# Designing a minibinder against a HEAT repeat protein from Paenibacillus

The starting design was a 71-residue helical minibinder that lay with its first helix across the target, a HEAT repeat-containing protein from Paenibacillus (possibly just one domain of it). All structures and binding outcomes here are computational predictions, computed rather than measured.

Target: MNNYFKNLTSEINSFKNWEDKLTDKSKEWETEYLHWDRIYLAVNKVLRYVPLNEWEIVDDELLLYALARDNEVENVLQLLIEYPEALKRLAYRAFSYEDYEARWQVAFGLGEIENKCDEVQELLTKFLQDENEYVRRRATFAIEKG

Starting design: MPPRPALSPDEVYRALFRRLDREFGADLRDQRLIDEFLRRFLAENPARLADGWEMVRDFDSDEFRAFARRQ

In silico complex, binder last:
């Protein structure tokens, strides 16, 4: 694992340790974590400095986890939109990712990138078949933006 | 207890839009649905999404409506 991804892992583990101590998860409970700024910085660094061909499956899953937990503020998503090739890579992984909160954000992000080539349109068409209604709805809107 | 970081206006707009889009499935170009959502959300728990976050005080509903139309 690349050192930037090791740092992202460390910041995500801090979030998970904090989550394990929660006694109550109200709506938007993730926004109560005090160190999202460290997670966002770690995500920005892996996107900026680690070439895609050096990413491992565990690195894809780290980013999808961070994306899923950032489901209210969507700062991880905004970073990913600036890296279309990383976003497309994560889309292929997202089809088998358990948390729909990552899957709808990937579909949304594909609708925001400037170059909606055939690959992007094909990926969005697969998200139209997602088991989750909200994922399907965001895929529909993303296609309509193109 | 340390204070939570303040959300930027864009972060608040994304969070509120997501809540509206997810929970109501609303046509976000329908001003009456947006107005009703904002009234209920702000009345029930205006700081809940941004609990301890200062920028709720600087919320501009016209800017939010414009943001929502672009989504």
């Amino acid at each position: 694992m690349n050192n930037y991804f090791k740092n992202l892992t460390s910041e995500i583990n801090s979030f998970k340790n904090w989550e394990d101590k929660l006694t109550d998860k109200s709506k938007e409970w993730e926004t109560e974590y005090l160190h999202w700024d460290r997670i966002y910085l770690a995500v920005n660094k892996v996107l900026r400095y680690v070439p895609l061909n050096e990413w491992e499956i565990v690195d894809d899953e780290l980013l999808l986890y961070a994306l899923a937990r950032d489901n209210e503020v969507e700062n991880v998503l905004q970073l990913l939109i600036e890296y279309p090739e990383a976003l497309k890579r994560l889309a292929y992984r997202a089809f088998s990712y358990e948390d729909y909160e990552a899957r709808w954000q990937v579909a949304f992000g594909l609708g925001e990138i400037e170059n909606k080539c055939d690959e992007v349109q094909e990926l969005l068409t697969k998200f139209l078949q997602d088991e989750n209604e909200y994922v399907r709805r965001r895929a529909t809107f993303a296609i309509e933006k193109g | 207890m340390p204070p939570r970081p303040a959300l930027s206006p864009d972060e608040v707009y994304r969070a509120l839009f997501r809540r509206l889009d997810r929970e109501f499935g609303a046509d976000l170009r329908d001003q009456r649905l947006i107005d009703e959502f904002l009234r209920r959300f702000l009345a029930e728990n205006p700081a809940r999404l941004a609990d301890g976050w200062e920028m709720v005080r600087d919320f501009d509903s016209d800017e939010f409506r414009a943001f929502a139309r672009r989504q």

The first helix made mostly polar contacts. Binder E11 and R14 hydrogen-bonded to target N75, and R14 also reached the backbone of target V73. Binder R18 paired with target E74 and rested against target W104 and Y134. Salt bridges also joined binder R19 to target E28, binder R22 to target E101, and binder D21 to target R137 and R138. Each mutant below was made from the best design so far and compared with it, and all mutations are in the binder.

1. Q31E+A47E+D58E made little difference in the calculation, so the starting design stayed. These positions, in helices 2, 3 and 4, had no steady contact with the target before or after, and the added negative charge found no partner.

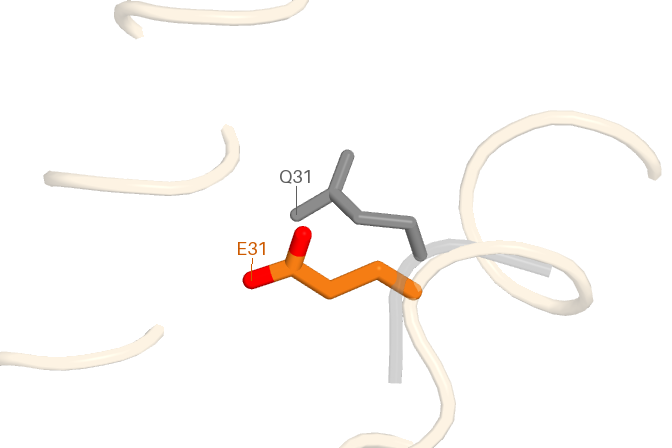
Q31E, with no target residue near enough to draw; in the close-ups, old side chains are gray, new ones orange and target residues blue. In every panel, a dashed line is a polar contact in that particular model; the text goes by what most predictions agree on, which may be fewer bonds.

2. R4M+A15Q was strongly disfavored by the calculation, and the mutant could not be placed on the target with confidence. R4, in the opening loop, had only brushed target T31, E32 and L34, while A15 in helix 1 had made a backbone hydrogen bond to target E72. Glutamine may have crowded that close approach, or the charge of R4 may have been missed.

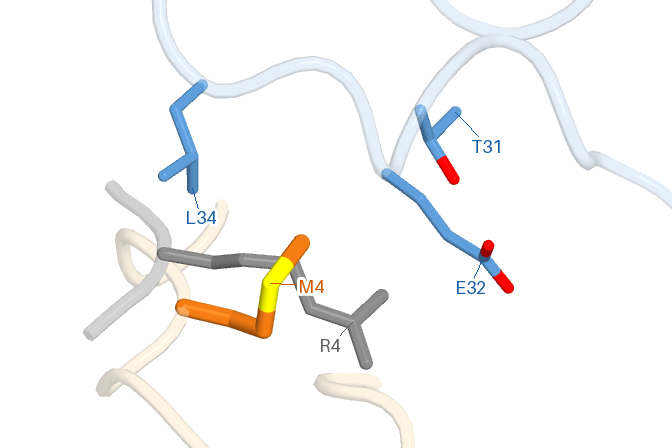
R4M beside target T31, E32 and L34.

3. R14S+R19N+G25F was computed to be very unfavorable, leaving no reliable binding position. Serine is probably too short to reach target V73, N75 and Q78 as R14 had, and asparagine cannot replace the salt bridge from R19 to target E28. The mutant also put a bulky ring at a loop glycine near target R137, so there were several possible causes.

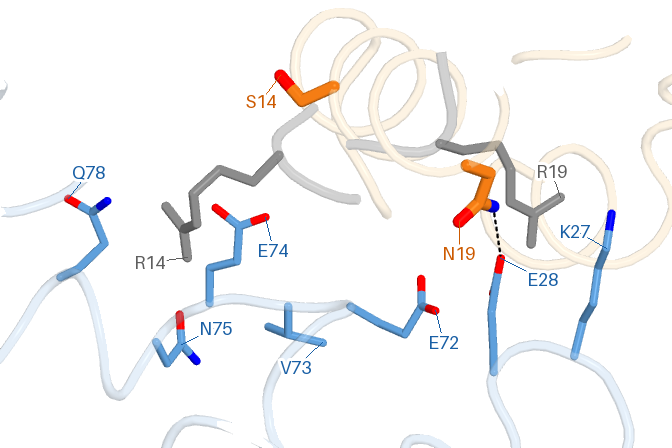
R14S and R19N with target K27, E28, E72, V73, N75 and Q78.

4. E11T+A15K+Q71W was disfavored by the calculation. T11 still touched target V73 but lost the hydrogen bond to target N75, and W71 gave up the backbone hydrogen bonds from the binder's tail to target R138 and K145. Binder R18 also lost its hold on target Y134. K15 gained salt bridges to target E28 and E72, and binder Q31 met target F141, but these gains apparently fell short of the losses.

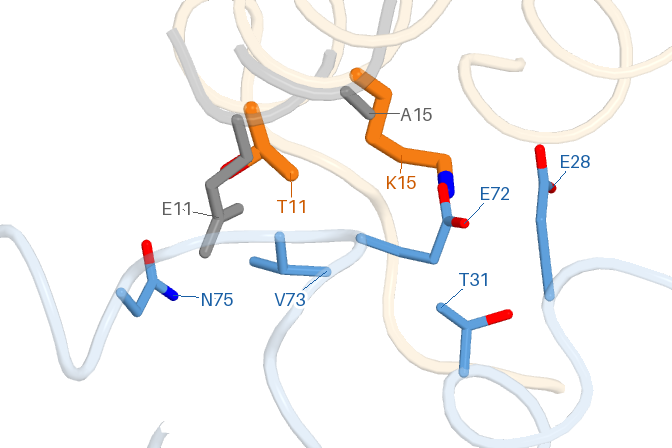
E11T and A15K with target E28, E72, V73 and N75.

5. R14T+R18Q+R19K was computed to be strongly unfavorable, with no dependable model of the complex. It replaced three arginines of helix 1, including R18, which had linked target E74 to the rings of target W104 and Y134. Arginine suits such a site because its flat, charged tip can both pair with an acid and lie against a ring. Glutamine lacks the charge, though it cannot be blamed alone.

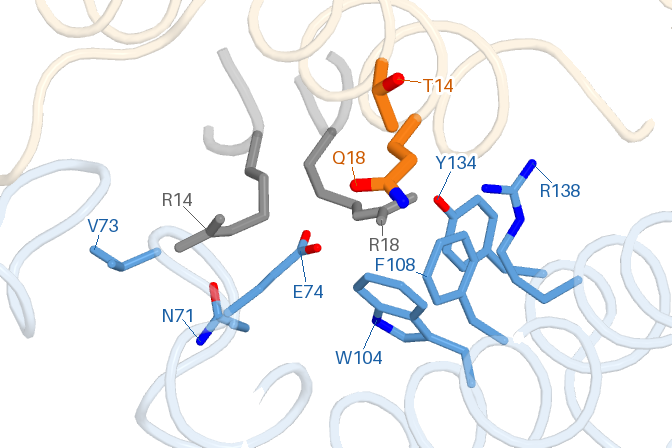
R18Q and R14T with target V73, E74, W104, Y134 and R138.

6. The calculation heavily disfavored P5M+R22Y and left its placement uncertain. P5 had only grazed target L34, whereas R22 had formed a salt bridge with target E101 and leaned on target Y134. Tyrosine cannot supply that charge, a plausible cause, although losing proline may also have loosened the opening loop.

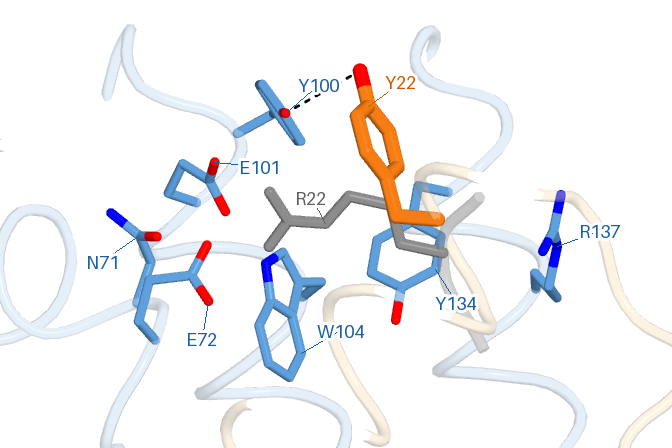
R22Y with target Y100, E101, W104 and Y134.

7. P2A+L7V+L49Y was computed to be highly unfavorable, and no convincing complex emerged. P2 and L7 had made only glancing contact with target L34 and V73, respectively, and L49 in helix 3 had no steady contact. The contacts do not explain so large an effect.

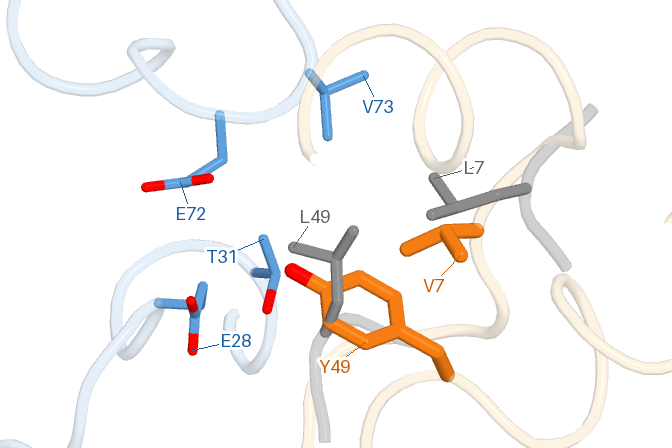
L49Y and L7V, with the mutant overlaid on the earlier design's pose, near target E28, T31, E72 and V73.

8. R14K+E23R was strongly disfavored, and the calculation found no trustworthy fit. Lysine kept the charge at position 14 but lacks the branched tip with which arginine had bonded to target V73 and N75. Meanwhile, E23R turned a salt bridge with target K27 into a potential repulsion. Either could have been costly.

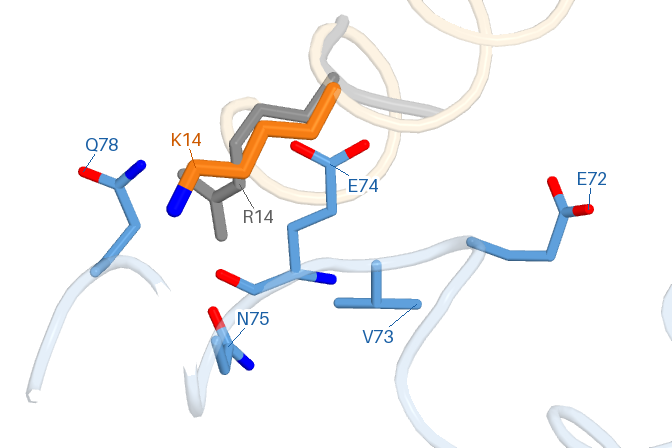
R14K, overlaid on the earlier design's pose, with target V73, N75 and Q78.

9. A15N+R22M was computed to be very unfavorable, without a well-defined position on the target. Methionine is long like arginine but has no charge to offer target E101, the same shortcoming as tyrosine in mutant 6. Asparagine also added bulk where the binder's backbone had met target E72, so the cause remained ambiguous.

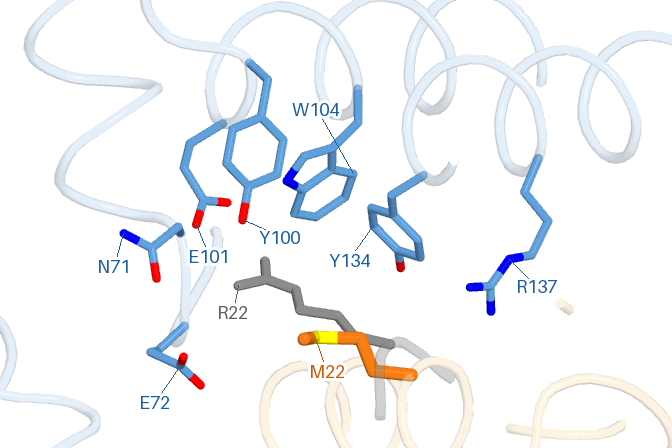
R22M, overlaid on the earlier design's pose, with target Y100, E101, W104 and Y134.

10. P3G+F17L+D21P was heavily disfavored by the calculation, which could not dock it reliably. P3 and F17 had been marginal contacts, near target L34 and R138, respectively. D21 had engaged target Y134, R137 and R138, making it the likeliest source of the loss: proline removes the acid and tends to disrupt a helix.

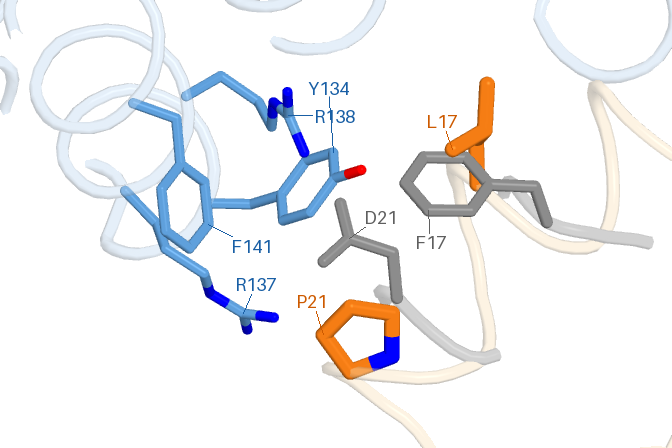
D21P and F17L, overlaid on the earlier design's pose, with target Y134, R137, R138 and F141.

11. P2E+P3R+L28V was computed to be favorable and became the best design so far. E2 and R3 stayed in light contact with target L34, E2 also brushed target H35, and V28 in helix 2 had no steady contact. The clearest gain was next door, where binder R4 formed a hydrogen bond to the backbone of target T31. Replacing the prolines may have let the loop settle differently, though no mutation was tested alone.

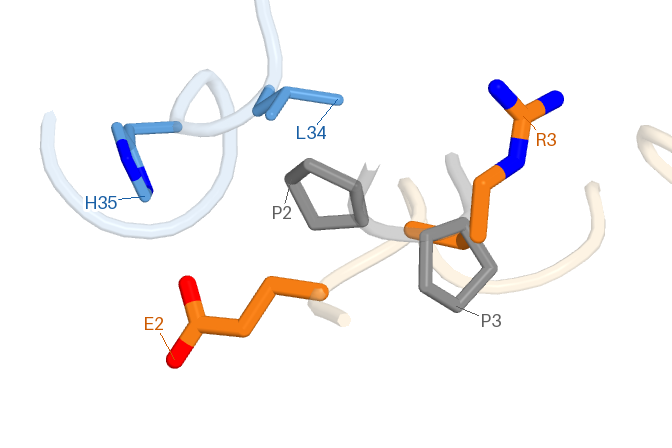
P2E and P3R beside target L34 and H35.

12. The calculation favored Q31E+A66E, and both mutations were carried forward. Binder E31 formed a salt bridge with target R138, while E66 in helix 5 had no steady contact. Elsewhere, binder R4 paired with target E32, binder R22 bonded to target Y100, and binder W53 met target T31. Binder D21 lost its salt bridge to target R137, and the binder's tail lost backbone bonds to target R138 and K145. An acid suits this basic patch, but Q31E had found no partner in mutant 1, so any benefit seems to depend on the surrounding sequence.

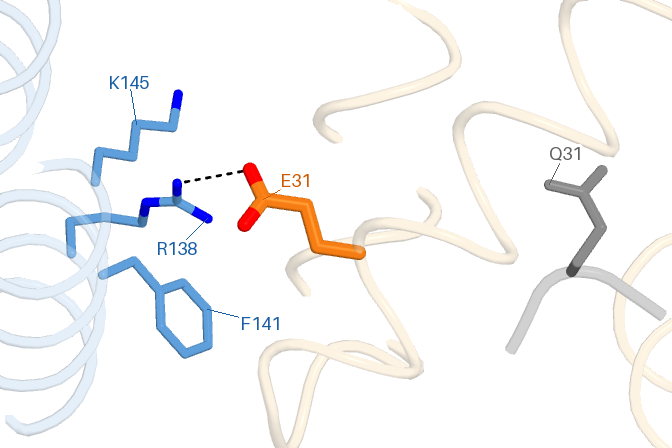
Q31E with target R138, F141 and K145, the old binder overlaid on the new pose.

13. E2L+D21Y+R22N was computed to be strongly unfavorable, and its placement was unreliable. E2 had by then been resting against target L34. The other mutations removed the charges that paired binder D21 with target R138 and binder R22 with target E101. As in mutants 6, 9 and 10, neutral replacements here accompanied a large loss, suggesting that these salt bridges help hold the helix in place.

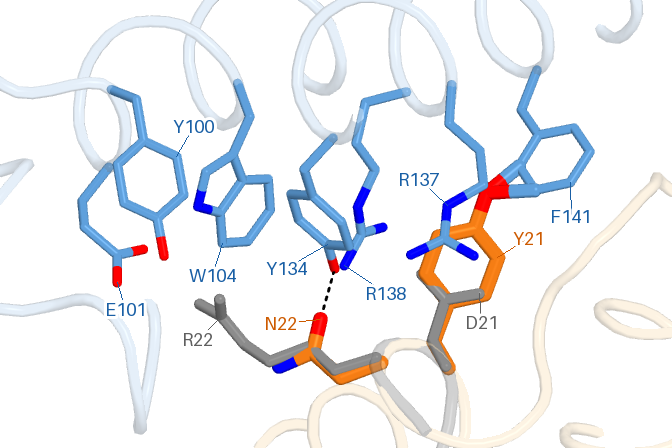
D21Y and R22N with target Y100, E101, Y134, R137 and R138.

14. F24A+A26P+G52P was favored by the calculation and took over as the best design so far. In the loop after helix 1, A24 made a backbone hydrogen bond to target R137 where phenylalanine had had no steady contact, and P26 lay against that arginine where alanine had only grazed it. A smaller side chain and a rigid proline may have shaped the loop to fit. P52 in helix 4, like the glycine before it, made no steady contact. Binder L7 settled against target V73, while binder R22 lost contact with target Y100 and Y134.

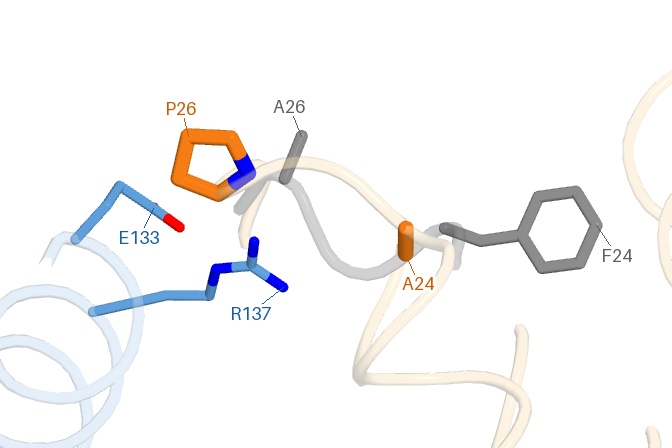
A26P and F24A beside target E133 and R137.

15. L38V+A47E was computed to be roughly neutral and was not kept. Neither position, in helices 2 and 3, had a steady contact with the target before or after, which fits the lack of change.

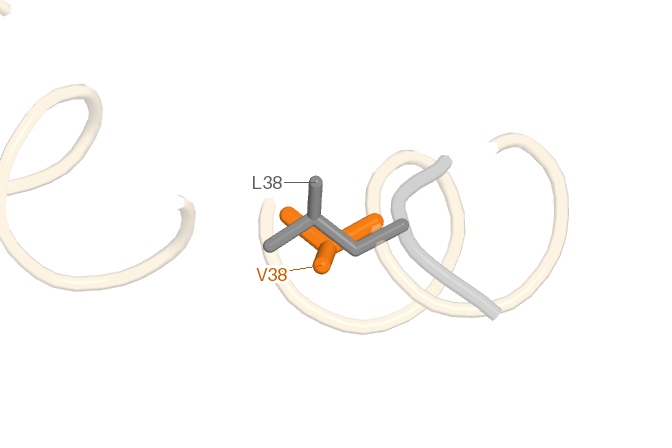
L38V, with no target residue close enough to show.

16. R14I+R18Y+P26Q was sharply disfavored by the calculation, with no credible binding position. Isoleucine cannot make the side-chain hydrogen bonds that R14 had made to target V73 and N75. Tyrosine might lie against target W104 and Y134 as R18 had, but cannot form a salt bridge with target E74. Glutamine also replaced the proline resting on target R137, so the loss cannot be assigned to one position.

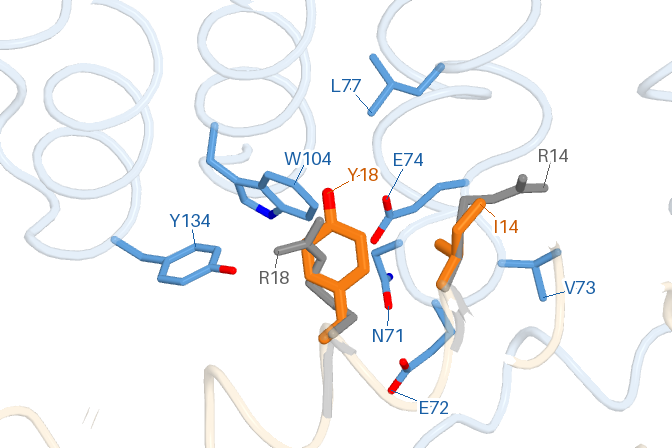
R18Y and R14I, overlaid on the earlier design's pose, with target V73, E74, W104 and Y134.

17. A47E+M55F+R57E was neither favored nor disfavored by the calculation, and the best design so far stood. None of these positions in helices 3 and 4 made steady target contact before or after. Binder R29 gained a salt bridge to target E133 but also came against the like-charged target R137, and binder R4 lost a hydrogen bond to target T31. These changes may have canceled out.

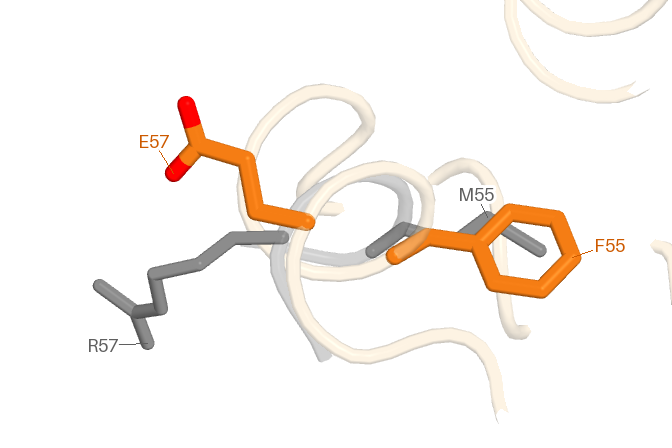
R57E and M55F, with no target residue near enough to draw.

The best design overall was mutant 14, carrying P2E+P3R+F24A+A26P+L28V+Q31E+G52P+A66E. It was computed to be far more favorable than the start, with a confidently predicted interface in which binder V28 and E31 also lay against target F141.

Final design: MERRPALSPDEVYRALFRRLDREAGPDVRDERLIDEFLRRFLAENPARLADPWEMVRDFDSDEFREFARRQ

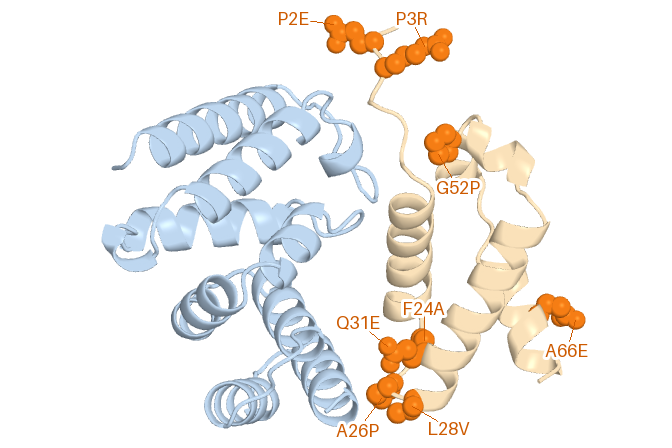
The whole final complex, with the target in pale blue, the binder in pale orange and side chains that differ from the start as orange spheres.

The predictions for this target favor a helix with long, charged side chains in the right places. On the binder, that means E11 and R14 to hydrogen-bond around target V73 and N75, R18 to join target E74 with W104 and Y134, and R19 and R22 to pair with target E28 and E101. Acids at binder positions 21 and 31 suit target R138. Around this core, the favored designs had binder R4 reaching target T31 and E32, binder L7 and V28 giving nonpolar cover to target V73 and F141, and a compact loop with binder A24 and P26 against target R137.

The calculations argue against replacing binder R14, R18, R19, D21 or R22, or enlarging A15. Every mutant that did so was disfavored, although each carried other mutations too. Mutants confined to positions away from the interface tended to change little, so the predictions favor keeping the charged face of helix 1 and refining the loops and helix 2 beside it.